# Reshaping a minibinder against the MPN domain of Rxyl_1530

The binder covers a mostly helical surface on the MPN domain of the UPF0758 protein Rxyl_1530 from Rubrobacter xylanophilus. One side of this surface carries positively charged arginine and lysine side chains. Beside them lies a nonpolar patch of isoleucines, bordered by a glutamate and a short loop.

Target sequence: VISSPADVDGLLRGRIANLDREHFVVVLLNTKNEVIEAPTISVGTLSSSLVHPREVFKPAIRASAASVVLAHNHPSGRVEPSREDREVTGRVAEAGGIIGIEVLDHVIVGEGYFSMKEHGML

The starting minibinder has 69 residues and meets the target through its second and fourth helices.

Starting sequence: MIVFSEYLKKLGSIIAERIYNSLKKNKPEFFEYIENKKDVDFEKYPSDDELLDIVIELGEKERRERAAQ

Predicted starting complex, target first:
């Protein structure tokens, strides 16, 4: 069950926190906020060309997700979001509002974690 | 000529159904908006990717319009 950004960090830390490339993961949640699955949808520098909302929502719809949480790492270990991280988040969240699958947060995992929701960026 | 809402129902894919139900509930005016775009060709059944791209473009347009307020 995902109830806080710490839960997302705990879920993904061992998987992506120390990787040498940026890994963008979508955590697919059911109506009870239980994890359906958490596929990696891109590897490499986050940009609108590498992280397209279509690639987030296609697996989410097919898995019947009620909501999603976005997550990624920075190879440096720093967790502050870039402008591109914020732009990608906004694009994905807007599409989610139209599709009916809410983007609950975007959590950056590294030396600690950063929740965009907790910082008012969602 | 096929009305966009009926086109989505005719496709029958889970993605088309999800998009139809969400637009009907949240953005019913979007059906007319799409039907008024002259360079959209519904004679070929688009892939799931193409349907999602249309919805994503709508979201980008609305996001841009809000930023301009």
């Amino acid at each position: 069950v995902i109830s806080s950004p710490a839960d997302v960090d705990g879920l993904l830390r061992g998987r992506i926190a120390n990787l040498d490339r940026e890994h963008f993961v979508v955590v697919l949640l059911n109506t009870k906020n239980e994890v359906i699955e958490a596929p990696t949808i891109s590897v490499g520098t986050l940009s609108s060309s590498l992280v397209h909302p279509r690639e987030v929502f296609k697996p989410a719809i097919r898995a019947s997700a009620a909501s999603v949480v976005l997550a990624h790492n920075h190879p440096s270990g720093r967790v502050e979001p870039s402008r591109e991280d914020r732009e990608v988040t906004g694009r994905v969240a807007e599409a989610g509002g139209i599709i009916g699958i809410e983007v609950l947060d975007h959590v950056i995992v590294g030396e600690g974690y950063f929740s965009m929701k907790e910082h008012g960026m969602l | 000529m096929i009305v966009f809402s009926e086109y989505l129902k005719k496709l029958g894919s889970i993605i088309a159904e999800r998009i139809y139900n969400s637009l009907k509930k949240n953005k019913p005016e979007f059906f007319e908006y799409i039907e008024n775009k002259k360079d959209v060709d519904f004679e070929k059944y688009p892939s799931d990717d193409e349907l999602l791209d249309i919805v994503i473009e709508l979201g980008e347009k609305e996001r841009r319009e809000r930023a301009a307020q």

All structures, and the effect of every replacement, are computed predictions rather than measurements. Each round modifies the running best and is compared with it. Target residues are always identified as such, and all others belong to the binder.

## Round 1

What does D48P, in the fourth helix, do to predicted binding?

Result: Predicted binding is weaker. D48 forms a salt bridge with target R62, whereas the proline variant cannot be placed reliably on the target. Proline removes the negative charge and constrains the backbone, and either could contribute. The starting design remains the running best.

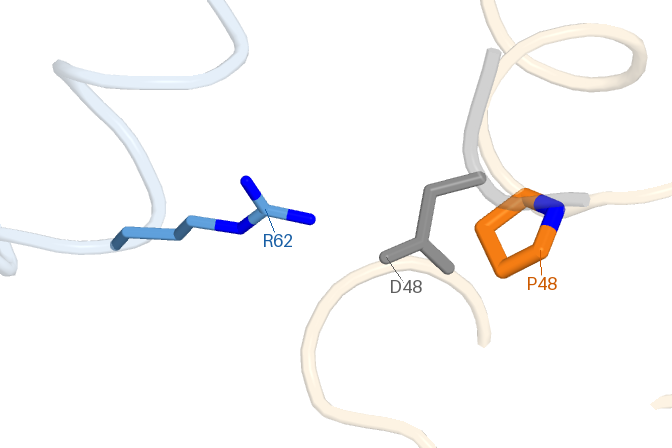
D48P is laid onto the earlier design's pose beside target R62, with the old side chain gray, the new one orange and the target residue blue. Each close-up shows one of several predicted models, with close polar atoms joined by dashes; the description keeps to bonds found in a majority of the models.

## Round 2

How does the design fare with R18M in the second helix?

Result: It ranks worse, so R18 stays. The arginine rests against target I61 and I101 and hydrogen-bonds to the backbone of target G100. Methionine cannot donate that bond, but the variant's modelled position is too uncertain to show what causes the decline.

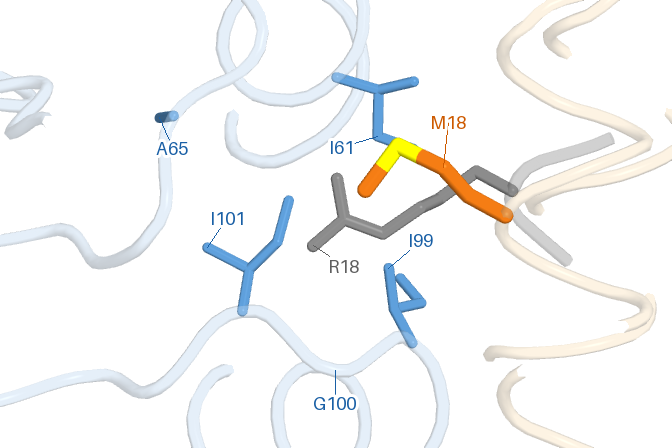
R18M is shown with target I61, A65, I99, G100 and I101.

## Round 3

L52I moves a side-chain branch closer to the backbone of the fourth helix. What follows?

Result: The ranking is about the same, and L52 is retained. Leucine lies against target R54 and K58, whose long side chains offer nonpolar surface beneath their charged tips. Isoleucine keeps these contacts and adds target I61. Elsewhere, R63 gains a salt bridge with target E94 while R18 loses its bond to target G100, among other shifts that may cancel out.

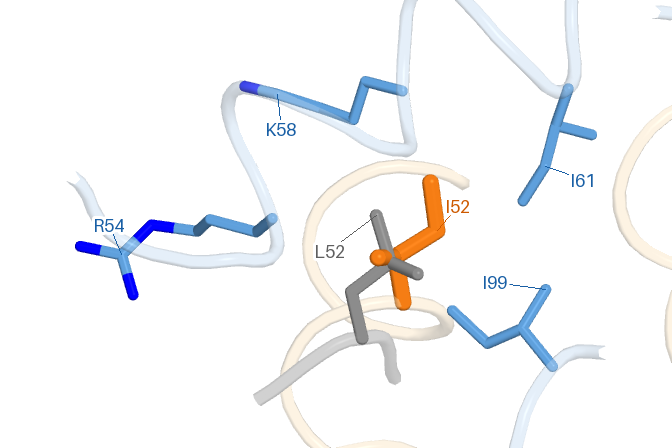
L52I appears beside target R54, K58, I61 and I99.

## Round 4

What happens when R18V puts a short, branched side chain in the second helix?

Result: Predicted binding hardly changes, and the replacement is set aside. Valine still meets target I61 but gives up target I101 and the hydrogen bond to target G100. That bond therefore seems dispensable, and its loss alone is unlikely to explain the methionine result.

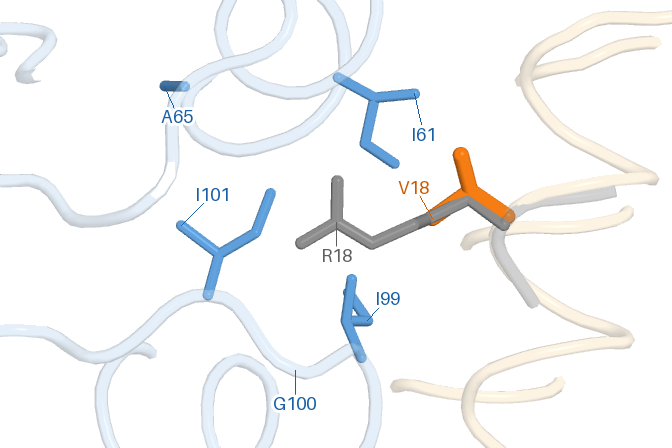
R18V is drawn with target I61, A65, I99, G100 and I101.

## Round 5

G59S adds a small polar side chain to the fourth helix. How does it rank?

Result: It ranks roughly level with the running best, which keeps G59. Glycine only grazes target E94 and I98, while serine sits against both and against target A95. The added contact brings no evident benefit, perhaps because partly burying a hydroxyl group has its own cost.

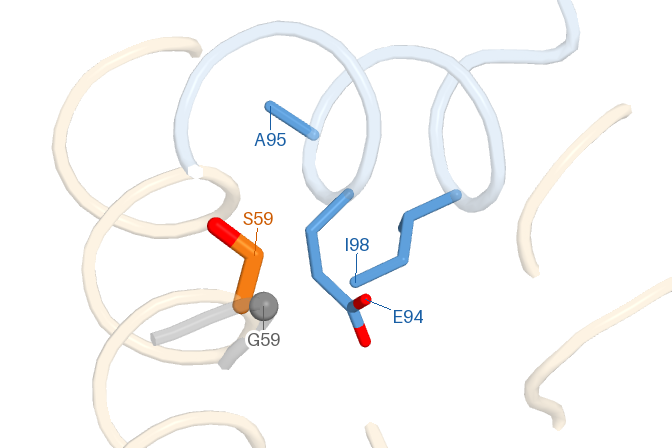
G59S is shown beside target E94, A95 and I98.

## Round 6

What is the effect of L58I, also in the fourth helix?

Result: The variant is predicted to bind about as well, and L58 stays. Leucine leans on target I98, but isoleucine has no consistent contact with the target. Meanwhile, R18 gains a hydrogen bond to the backbone of target A65, and R63 loses contact with target E87 and G90. The leucine's contact does not appear essential.

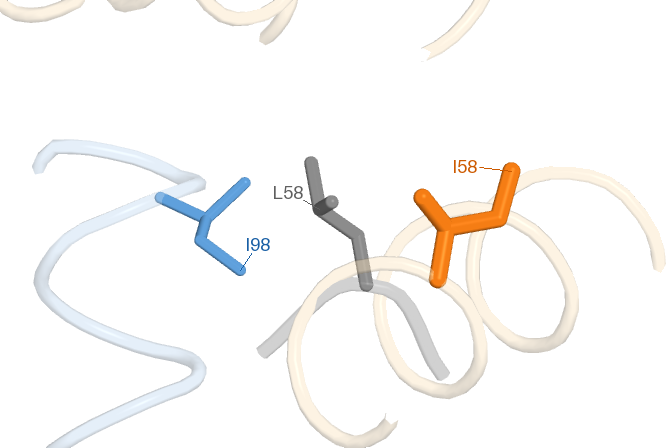
L58I is drawn with target I98.

## Round 7

S22Q lengthens a polar side chain in the second helix. How does the prediction respond?

Result: There is little change, so S22 remains. Serine touches target I99 and hydrogen-bonds to the backbone of target I98 and I99. Glutamine lies against target I99 and G100 without those bonds, possibly trading polar contact for packing of similar value.

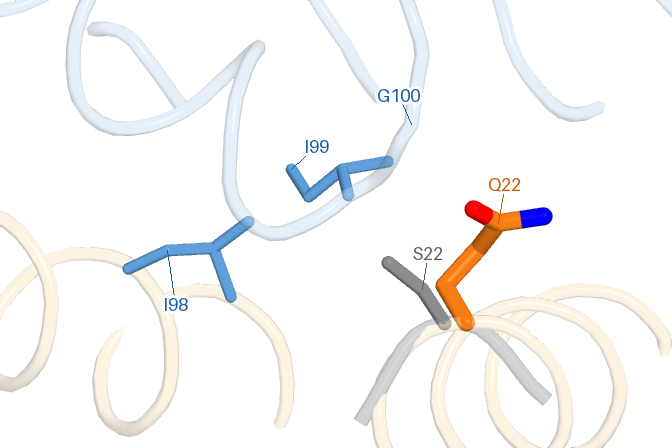
S22Q appears with target I98, I99 and G100.

## Round 8

How does L52P, a proline within the fourth helix, compare with the running best?

Result: It ranks about the same and is not carried forward. Where leucine rests on target R54 and K58, proline only brushes target K58, I61 and I99. The binder shifts, bringing I15, R18 and I19 against target R62, S64 and I61, respectively, while R18 leaves target G100 and I101. Proline usually disturbs a helix, so the new second-helix contacts may be compensating.

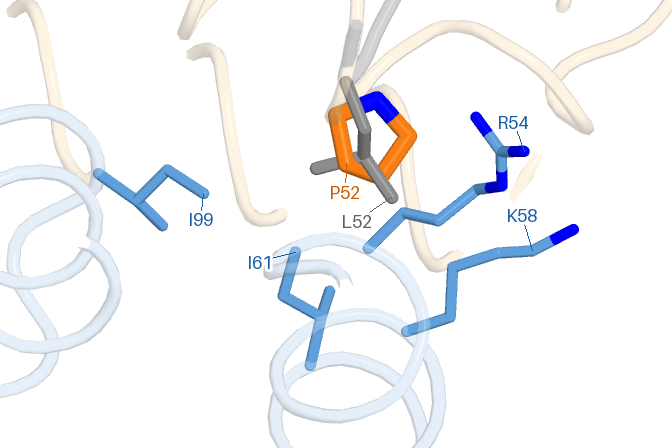
L52P is shown with target R54, K58, I61 and I99.

## Round 9

V55M places a longer nonpolar side chain in the fourth helix. What is the outcome?

Result: The design is predicted to bind worse, and V55 is kept. Valine nestles against target I98 and I99, a good chemical match for its compact hydrocarbon group. Methionine may be too long for that space, although no dependable bound arrangement emerges to confirm this.

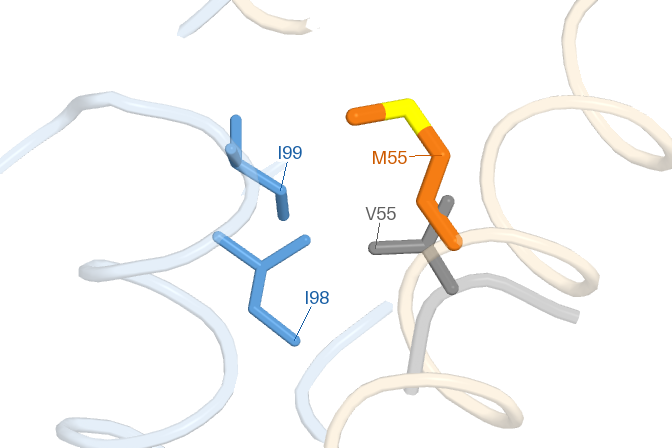
V55M is drawn beside target I98 and I99.

## Round 10

What does F30L, which exchanges an aromatic ring for a smaller side chain in the third helix, do?

Result: Predicted binding is far stronger, and this becomes the running best. F30 has no consistent target contact, and L30 only skims target I98, so direct contact does not explain the gain.

Elsewhere, I15 meets target R62, I56 meets target A95, and K27 hydrogen-bonds to the backbone of target G97. The bonds from R18 to target G100 and from S22 to target I98 disappear. One plausible reading is that leucine changes how the binder's helices settle together, adjusting the whole binding face.

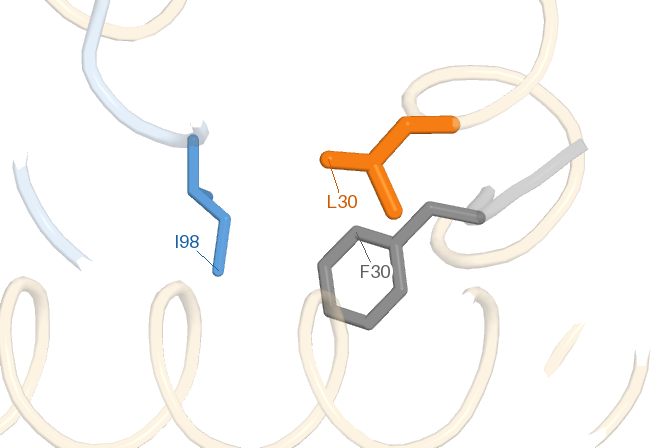
F30L is shown with target I98.

## Round 11

L52F and E60D are made together in the fourth helix. How does the pair fare?

Result: The pair ranks far worse, and neither replacement is kept. F52 retains leucine's contacts with target R54 and K58 and adds target F57 and I61. In the running best, E60 lies against the similarly charged target E94, and D60 loses that packing while keeping the repulsion. The salt bridge from D48 to target R62 also disappears.

The ring may crowd the interface, or aspartate may suit the helix poorly, but the two effects cannot be separated here.

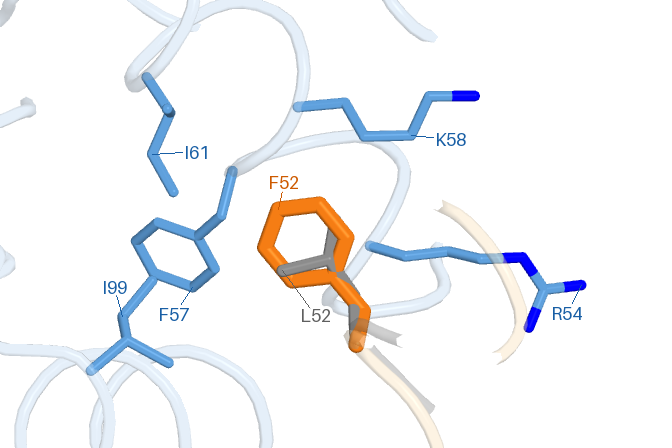
L52F appears with target R54, F57, K58, I61 and I99.

## Round 12

What follows when D53H exchanges an acidic side chain in the fourth helix for histidine?

Result: Predicted binding weakens, so D53 stays. Aspartate lies against target R54 and forms a salt bridge with it, whereas the usually neutral histidine offers a hydrogen bond. K27 also loses its bond to target G97, though E60 gains a salt bridge with target R91. The result suggests that target R54 is better matched by a full negative charge at this position.

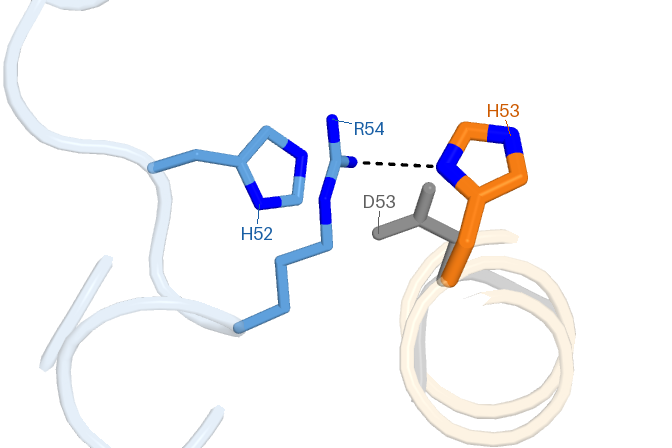
D53H is drawn with target H52 and R54.

## Round 13

E60I makes a charged position in the fourth helix nonpolar. How does it rank?

Result: It ranks better and joins F30L in the running best. Glutamate places its negative charge close to target E94. Isoleucine keeps contact with that residue and also reaches target I98. Relief of charge repulsion is a likely reason, perhaps helped by nonpolar packing.

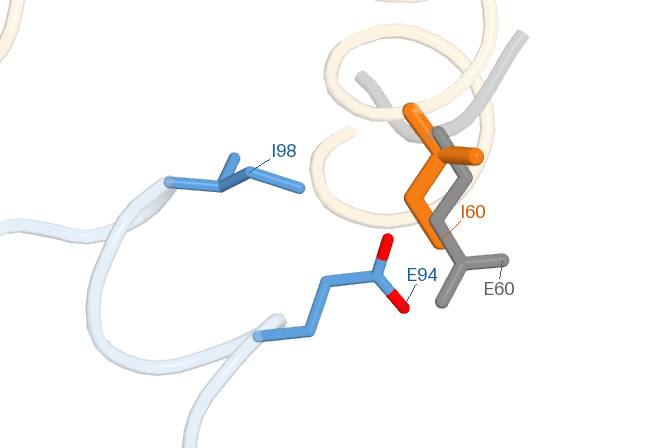
E60I is shown beside target E94 and I98.

## Round 14

What is the combined effect of R18F in the second helix and D49A in the fourth?

Result: The variant is predicted to bind better, and both replacements enter the running best. Before the change, R18 touches target I61 and hydrogen-bonds to target S64 and the backbone of target I61 and R62. F18 instead lays its ring against target I61 and I101, suitable nonpolar partners.

A49 keeps aspartate's contact with target R54. It loses a salt bridge with target K58 but also removes a negative charge near target E55, and alanine generally favors helices. Either replacement could account for the gain, since neither is tested alone.

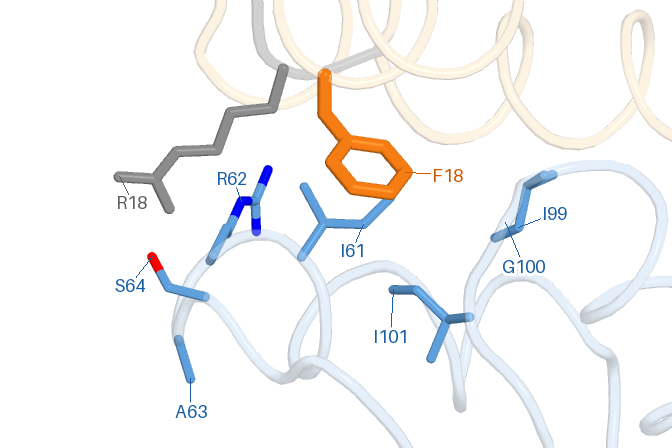
R18F appears with target I61, R62, A63, S64, I99, G100 and I101.

## Round 15

K27E reverses a charge in a binder loop. What happens?

Result: The ranking barely moves, and K27 is retained. Lysine rests on target I98, while glutamate makes only glancing contact with target G97 and I98. Neither forms a salt bridge with the target, which may explain why the sign of the charge matters little.

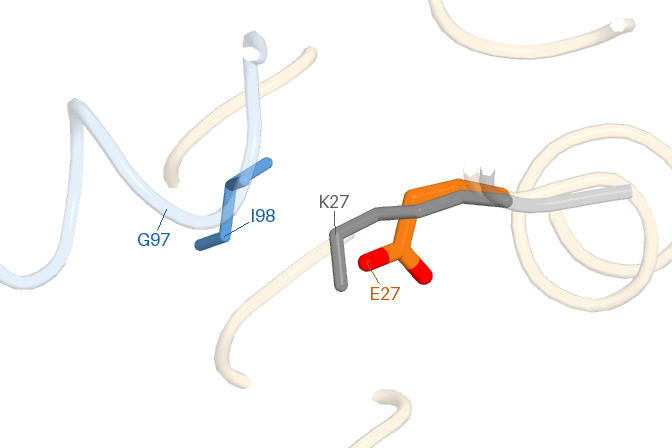
K27E is drawn beside target G97 and I98.

## Round 16

How does I15Y, an aromatic replacement in the second helix, affect the design?

Result: Predicted binding is much the same, so I15 stays. Isoleucine contacts target K58, I61 and R62, and tyrosine keeps target K58 and I61. Neighboring I14 takes up the contact with target R62, and L52 and I56 gain target I61 and I99, respectively. These adjustments seem to accommodate the ring without a net benefit.

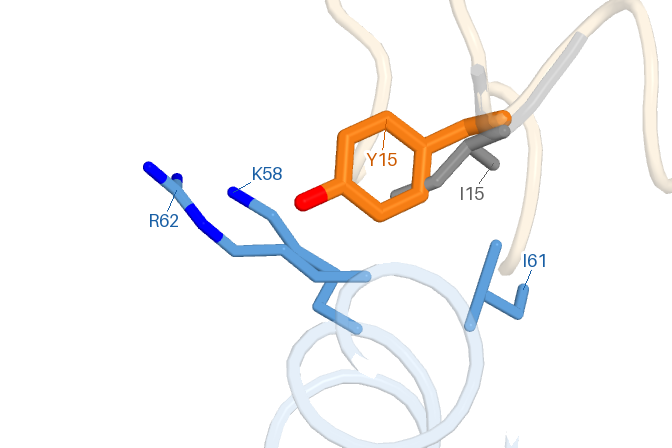
I15Y is shown with target K58, I61 and R62.

## Round 17

I60M exchanges a branched side chain in the fourth helix for a flexible one. How do they compare?

Result: They rank about equally, and I60 is kept. In the running best, isoleucine now touches only target E94, while methionine also reaches target I98. This fits the inference that removing the negative charge matters more than the exact nonpolar shape.

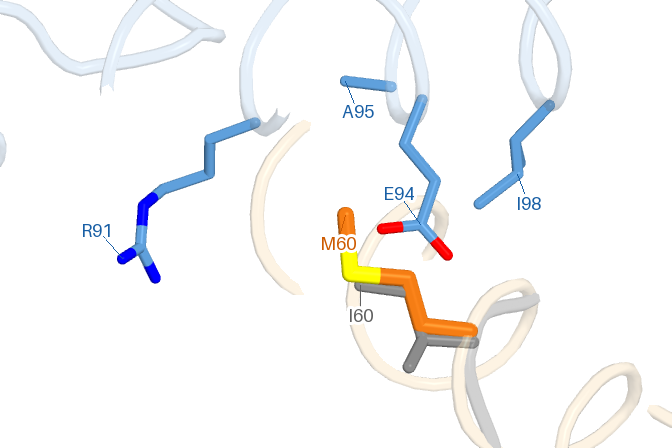
I60M appears with target R91, E94, A95 and I98.

## What this target wants from a binder

The overall best is the design from round 14, carrying R18F, F30L, D49A and E60I. It ranks far better than the start, and its interface is predicted with confidence.

Final sequence: MIVFSEYLKKLGSIIAEFIYNSLKKNKPELFEYIENKKDVDFEKYPSDAELLDIVIELGIKERRERAAQ

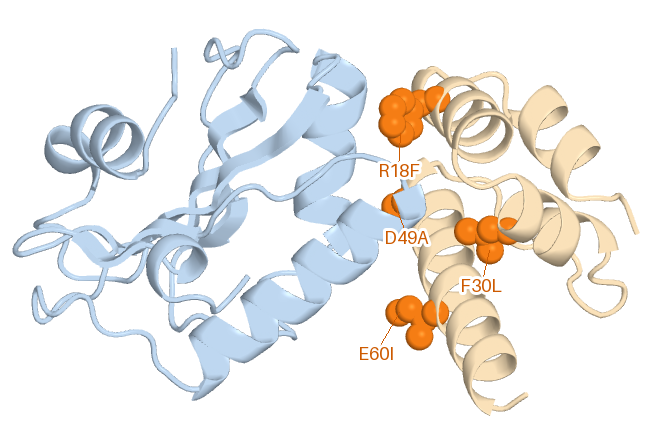
The whole final complex is shown with the target pale blue, the binder pale orange and the side chains that differ from the start as orange spheres.

Along the target's positive side, the predictions favor acidic residues at binder positions 48 and 53, paired with target R62 and R54. Nonpolar I15 and L52 cover the neighboring surface around target K58, and both positions tolerate some change of shape.

Over the isoleucine patch, the favored side chains are mostly nonpolar. F18 meets target I61 and I101, I19 meets target I99, and I56 meets nearby target A95, while S22 and K27 add contacts that appear replaceable. Position 60 does better with an uncharged, nonpolar residue beside target E94. F18 and A49 are supported only as a pair. Leucine is strongly favored over phenylalanine at position 30, despite hardly reaching the target.

The predictions argue against proline at binder position 48, histidine at 53, methionine at 18 or 55, and the combination of F52 with D60. Extra contact alone often leaves the ranking unchanged, so they favor matching the target's charges and choosing side chains that fit the space available.